Q: What surface does this nanobody cover on its target, a Bacillaceae transposase?

The target sequence is MMKRGERMKTTRACKINSITKEQTEALITLIRTFESAKRYSFNRLIEGENEKELIKKLQLKYLLNKRFCEDAVLRAQTILSSQKELLPV

The starting binder is EVQLVESGGGLVQPGGSLRLSCAASGFSLSYYDMSWVRQAPGKGLEWIGRIYMFGNIDYNPSLKSLVTISRDNSKNTLYLQMNSLRAEDTATYYCARENIDGFELAYWGQGTTVTVSS

A model of the two together, with the target as the first chain:
């Protein structure tokens, strides 16, 4: 469902468009945490660490749910594959 | 205002040890990945190592036996312990807060100078 339904009285519009400082800080914290996990994962993949073990490690260390950890490892793999494809020199 | 102030540099004899400190203000060290880098006179920057926000540490493989990175979150201070120092370890040492979108280092201290000489 789209967030921009302006069909009825005003109360719904206020809820849809409101963003608190707490929500903003939580989003920034999540982004920062995800980038750290991606950076960590990239270096572990260069070292040859197994993906499934790495995902479990991230869940424990970063307190992120499995889906985020899987995505962090997937994005790190994509970066690594892109660099190998551009390799030499 | 974000600030990083390195200290603990000085003159040390070959084979000696030294501990450098990096006092952070304006942010909490536990929320960011932090790095140590150094620059020898007339040379480029050399990355020493990183402590991740969760506390794990990566080292430059060529320096791993020389250095240990640690952090005291209650003092908001990052440390670099250096052992078995040699003349080639003469450099200015910097701590840096890593950028949130990659490997680029965004904030740097002014550095502390280590001279290893007889």
């Amino acid at each position: 469902m789209m967030k921009r339904g302006e069909r009825m009285k005003t109360t719904r519009a206020c809820k849809i468009n409101s963003i608190t400082k707490e929500q903003t800080e939580a989003l920034i914290t999540l982004i920062r945490t995800f980038e750290s996990a991606k950076r960590y994962s990239f270096n572990r993949l260069i070292e040859g660490e197994n993906e499934k073990e790495l995902i479990k490690k991230l869940q424990l260390k970063y307190l992120l749910n499995k889906r985020f950890c899987e995505d962090a490892v997937l994005r790190a793999q994509t970066i690594l594959s892109s660099q190998k494809e551009l390799l030499p020199v | 205002e974000v600030q990083l102030v390195e200290s603990g540099g000085g003159l040390v004899q070959p084979g000696g040890s030294l501990r450098l400190s990096c006092a952070a203000s304006g942010f909490s060290l536990s929320y960011y990945d932090m790095s140590w880098v150094r620059q020898a006179p007339g040379k480029g920057l050399e990355w020493i190592g990183r402590i991740y926000m969760f506390g794990n540490i990566d080292y430059n493989p060529s320096l791993k036996s020389l250095v240990t990175i640690s952090r005291d979150n209650s003092k908001n201070t990052l440390y670099l312990q250096m052992n078995s120092l040699r003349a080639e370890d003469t450099a200015t040492y910097y701590c840096a807060r890593e950028n949130i979108d990659g490997f680029e280092l965004a904030y740097w201290g002014q550095g502390t100078t280590v001279t290893v000489s007889s």

A: It covers a helical patch rich in arginine and tyrosine. All structures and outcomes here are computed predictions, with no binding measured. Numbering is sequential along each chain, without an antibody scheme. Each design mutates the baseline, meaning the best binder so far.

Q: Weaker or stronger: the binder with tyrosine in place of Asn56, in CDR2?

A: Much stronger, by prediction, and it becomes the baseline. Asparagine rests against target Tyr40, while tyrosine also reaches target Arg44, and the pose shifts. The ring may offer both side chains a broader packing surface.

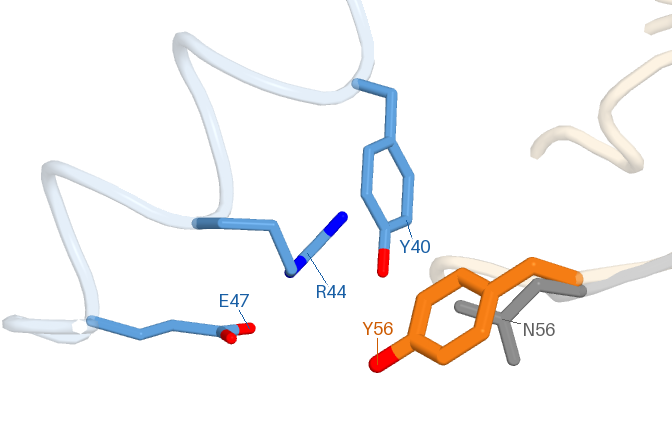
Tyrosine (orange) in place of Asn56 (gray, old binder laid onto the new pose), with target Tyr40, Arg44 and Glu47 in blue. These views use one predicted model apiece and draw its polar contacts as dashes; a bond that most other predictions lack is treated as absent in the text.

Q: How would binding shift with phenylalanine in place of Tyr56?

A: It is not expected to shift, so tyrosine stays. Both rings lie against target Tyr40 and Arg44, suggesting that the hydroxyl adds little.

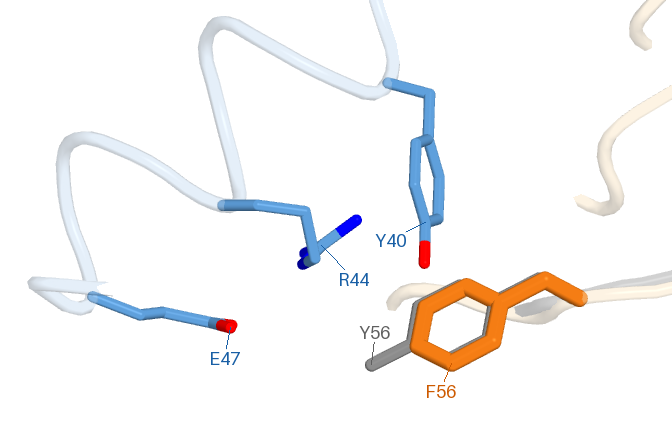
Phenylalanine in place of Tyr56, with target Tyr40, Arg44 and Glu47.

Q: Does histidine in place of Leu105, in CDR3, help or hurt?

A: It helps in the model and joins the baseline. Neither residue touches the target consistently, so direct contacts don't explain the gain. The pose moves and binder Ile100 now meets target Glu35, so the effect may be indirect.

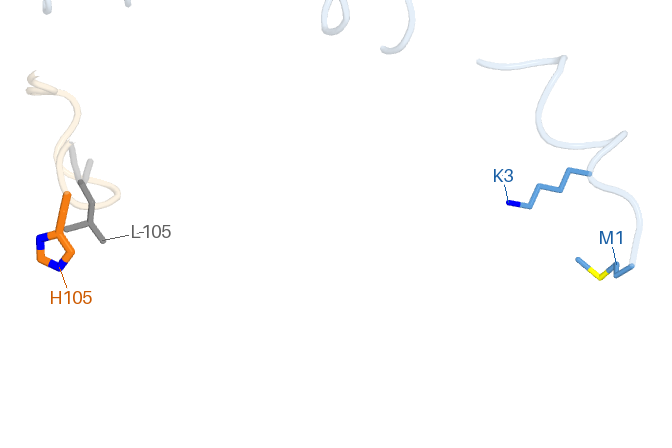
Histidine in place of Leu105, with target Met1 and Lys3.

Q: What happens to binding with tyrosine in place of Asp33, in CDR1?

A: Predicted binding drops sharply. Aspartate forms a salt bridge with target Arg39 and a hydrogen bond to target Ser36, whereas the variant cannot be placed reliably. A bulky neutral ring probably suits this charged spot poorly.

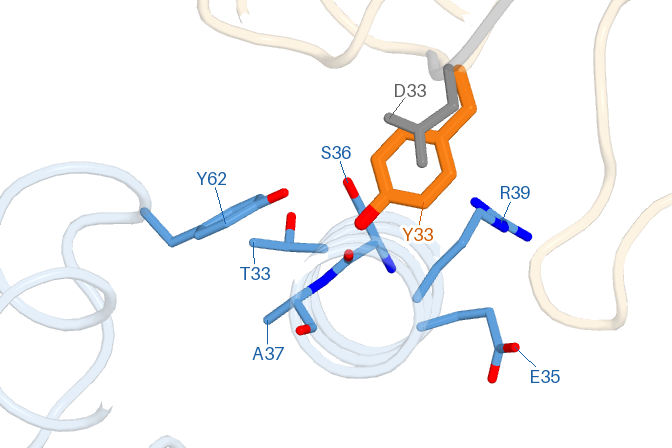
Tyrosine in place of Asp33, laid onto the baseline pose, with target Ser36 and Arg39.

Q: Weaker or stronger: asparagine in place of Asp33, plus phenylalanine in place of Tyr52 in CDR2?

A: Far weaker, as modelled, with no dependable pose. Asparagine lacks the charge that pairs with target Arg39, and phenylalanine lacks the hydroxyl for a hydrogen bond to target Asn43. Similar shapes seem insufficient, though either mutation could be responsible.

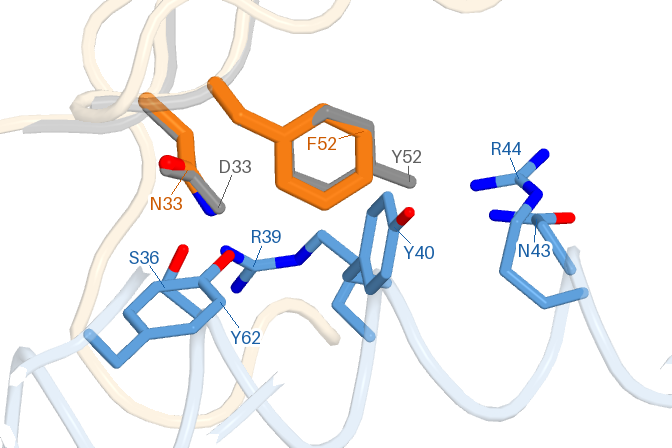
Asparagine in place of Asp33 and phenylalanine in place of Tyr52, laid onto the baseline pose, with target Ser36, Arg39 and Asn43.

Q: How would binding shift with asparagine in place of Tyr52?

A: It is predicted to weaken greatly, leaving the binder's placement uncertain. Besides bonding to target Asn43, tyrosine lies against target Arg39 and Tyr40. Asparagine can form hydrogen bonds but is probably too short to do both jobs.

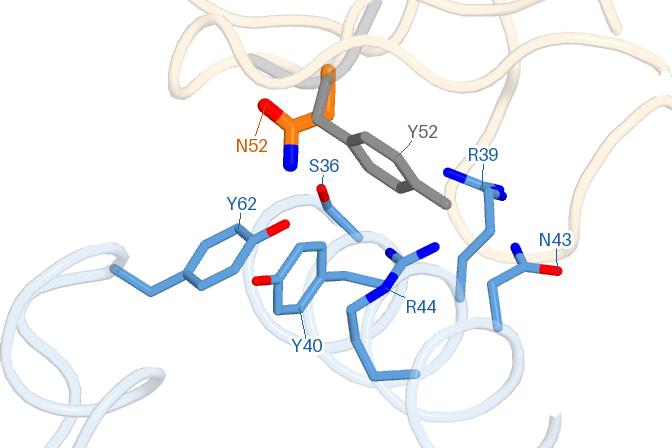
Asparagine in place of Tyr52, laid onto the baseline pose, with target Arg39, Tyr40 and Asn43.

Q: Does tryptophan in place of Ile100, in CDR3, help or hurt?

A: Neither, by prediction, so isoleucine stays. Both lean on target Glu35, and the larger side chain finds no additional partner.

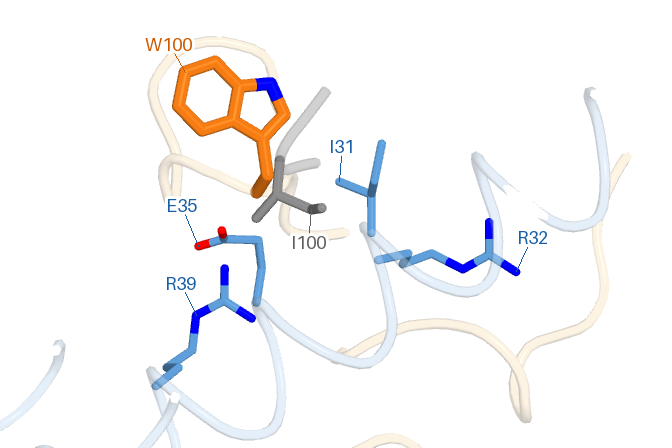
Tryptophan in place of Ile100, with target Ile31, Arg32, Glu35 and Arg39.

Q: What happens with isoleucine in place of Phe54 and threonine in place of Tyr56, both in CDR2?

A: Computed binding stays about level, and the baseline holds. Isoleucine keeps phenylalanine's contacts with target Tyr40, Lys61 and Tyr62. Threonine touches target Tyr40 but loses Arg44, so either that contact is dispensable or isoleucine offsets the loss.

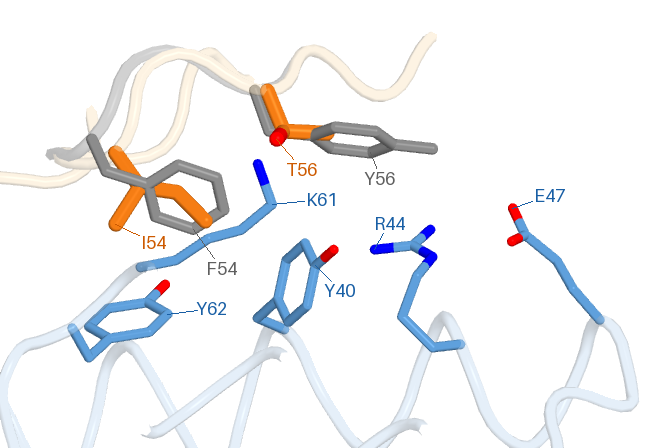
Isoleucine in place of Phe54 and threonine in place of Tyr56, with target Tyr40, Arg44, Lys61 and Tyr62.

Q: Weaker or stronger: the binder with asparagine back in place of Tyr56?

A: Much weaker, in the prediction. Asparagine forms hydrogen bonds to target Tyr40 and Lys61 but gives up target Arg44, and binder Phe54 loses touch with target Tyr40. The new bonds apparently cannot make up for the lost packing.

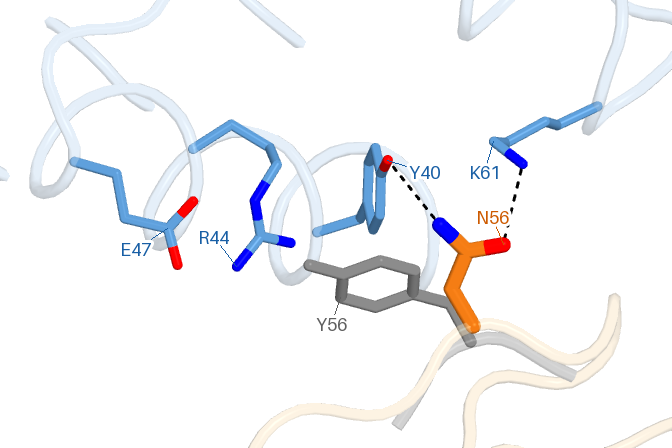
Asparagine in place of Tyr56, with target Tyr40, Arg44 and Lys61.

Q: How would binding shift with arginine in place of Phe54?

A: It is expected to weaken. Arginine bonds to the backbone of target Lys61 and touches target Tyr62 and Leu63, but loses the packing against target Tyr40 and Lys61. A nonpolar side chain probably fits better between those rings and the lysine's carbon chain.

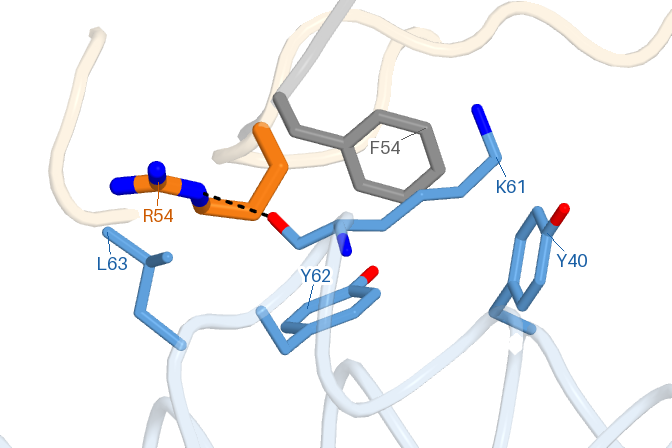
Arginine in place of Phe54, with target Tyr40, Lys61, Tyr62 and Leu63.

Q: Does tyrosine in place of Asp58, in CDR2, help or hurt?

A: It hurts badly in the model, and no trustworthy pose emerges. Aspartate sits near the like charge of target Glu47, but forms a salt bridge with target Arg44. Losing that bridge likely outweighs any relief from repulsion.

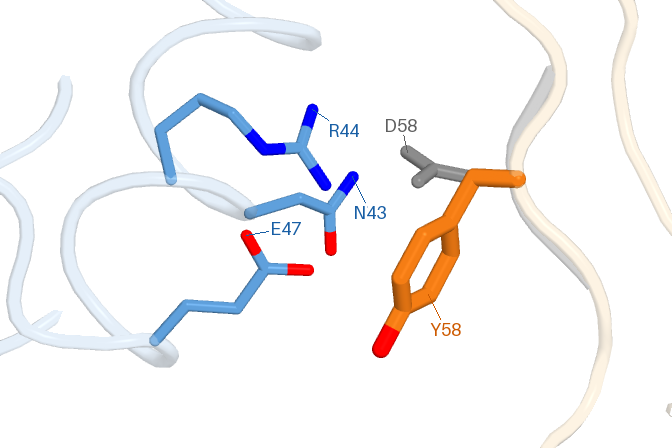
Tyrosine in place of Asp58, laid onto the baseline pose, with target Asn43, Arg44 and Glu47.

Q: What happens with phenylalanine in place of Tyr31, in CDR1, and tyrosine in place of Met53, in CDR2?

A: Predicted binding falls steeply. Binder position 31 keeps its backbone hydrogen bond to target Arg32. Methionine touches target Arg32, Thr33, Ser36 and Tyr62, while tyrosine retains only Ser36 and Tyr62. Elsewhere, binder Ile100 leaves target Glu35 and binder Trp47 meets target Val89. A rigid ring may follow this surface less well than flexible methionine, but neither mutation is tested alone.

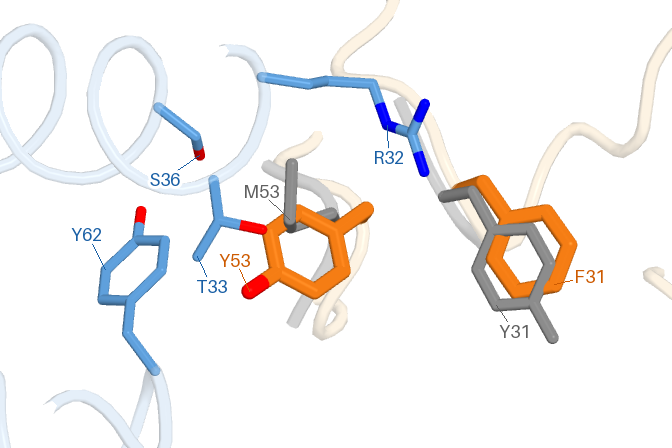
Phenylalanine in place of Tyr31 and tyrosine in place of Met53, with target Arg32, Thr33, Ser36 and Tyr62.

Q: Weaker or stronger: isoleucine in place of Phe54, with threonine in place of Asp101 in CDR3?

A: Stronger, as computed, and both enter the baseline. Isoleucine sits against target Tyr40, Lys61 and Tyr62, as phenylalanine does, and binder position 101 has no lasting target contact before or after. The contacts don't explain the gain, so the credit belongs to the pair.

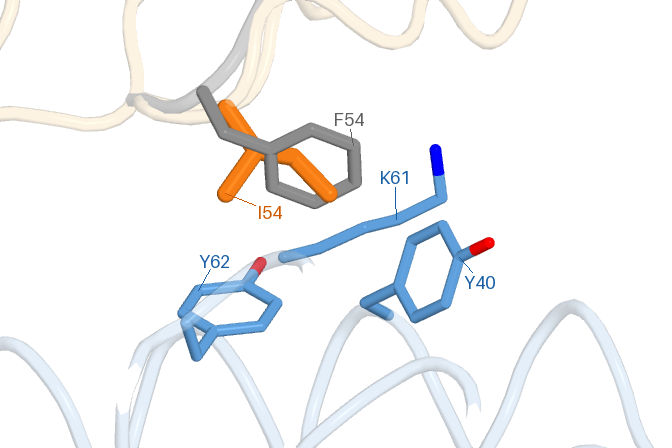
Isoleucine in place of Phe54, with target Tyr40, Lys61 and Tyr62.

Q: How would binding shift with leucine in place of Tyr52 and glycine in place of Asp58?

A: It is predicted to weaken severely, with no reliable placement. Leucine cannot supply the hydrogen bond to target Asn43, nor glycine the salt bridge to target Arg44. Their shares of the loss cannot be separated.

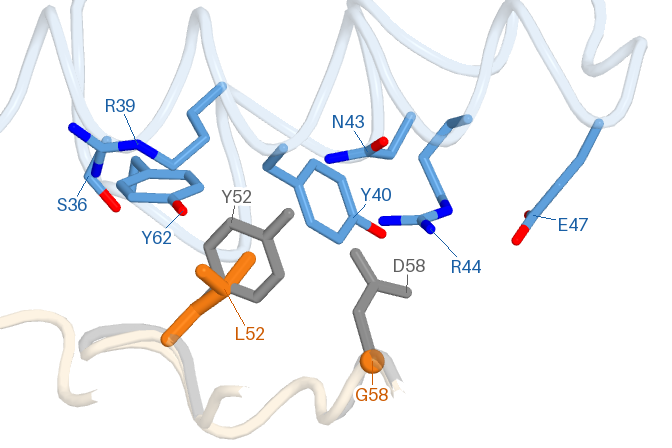
Leucine in place of Tyr52 and glycine in place of Asp58, laid onto the baseline pose, with target Tyr40, Asn43 and Arg44.

Q: Does leucine in place of Asp58 help or hurt?

A: It hurts modelled binding greatly, and the pose is uncertain. Leucine is closer to aspartate in size than tyrosine is, which points to the lost charge pairing with target Arg44 as their common problem.

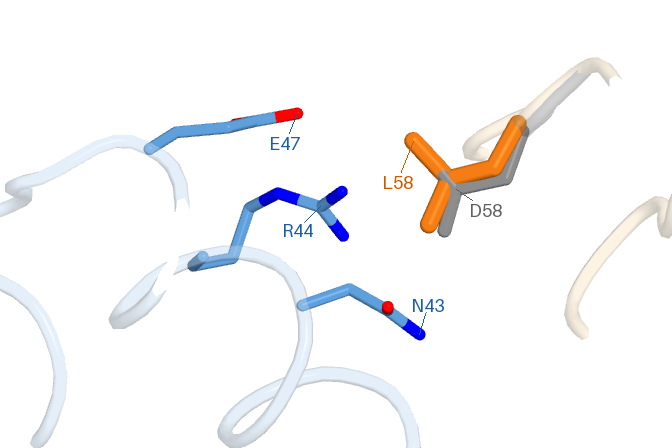
Leucine in place of Asp58, laid onto the baseline pose, with target Asn43, Arg44 and Glu47.

Q: What happens with phenylalanine in place of Asp33 and asparagine in place of Tyr52?

A: Expected binding goes far down, without a convincing pose. The design removes both the charge and the ring that meet target Arg39. Asparagine at binder position 52 is very costly alone, so phenylalanine's part is unclear.

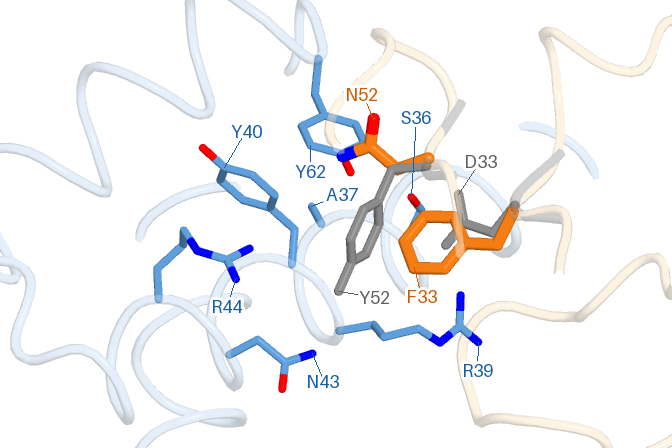
Phenylalanine in place of Asp33 and asparagine in place of Tyr52, laid onto the baseline pose, with target Ser36, Arg39 and Asn43.

Q: Which design ranks highest overall?

A: The one with isoleucine in place of Phe54, tyrosine in place of Asn56, threonine in place of Asp101 and histidine in place of Leu105. It is predicted to bind far better than the start, with a confidently modelled interface.

Its sequence is EVQLVESGGGLVQPGGSLRLSCAASGFSLSYYDMSWVRQAPGKGLEWIGRIYMIGYIDYNPSLKSLVTISRDNSKNTLYLQMNSLRAEDTATYYCARENITGFEHAYWGQGTTVTVSS

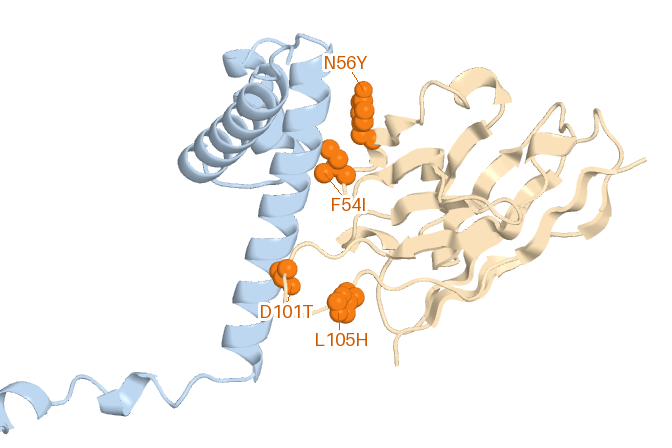
The whole final complex, with the target pale blue, the binder pale orange and side chains that differ from the start as orange spheres.

Q: What does this target want from a binder?

A: The predictions favor acidic side chains facing its arginines: binder Asp33 and the unvaried Glu98 at target Arg39, and binder Asp58 at target Arg44. They also favor binder Tyr52, which combines ring packing with a hydrogen bond to target Asn43. Every design that replaces binder Asp33, Tyr52 or Asp58 fares far worse.

Around that core, they favor nonpolar packing, with isoleucine or phenylalanine at binder position 54 and an aromatic ring at 56, although threonine there is tolerated alongside Ile54. They argue against arginine at 54 and asparagine at 56 and, less certainly, for keeping Met53. In the binder's CDR3, extra bulk at 100 brings no predicted gain, while His105 suggests that positions without steady target contact can still matter.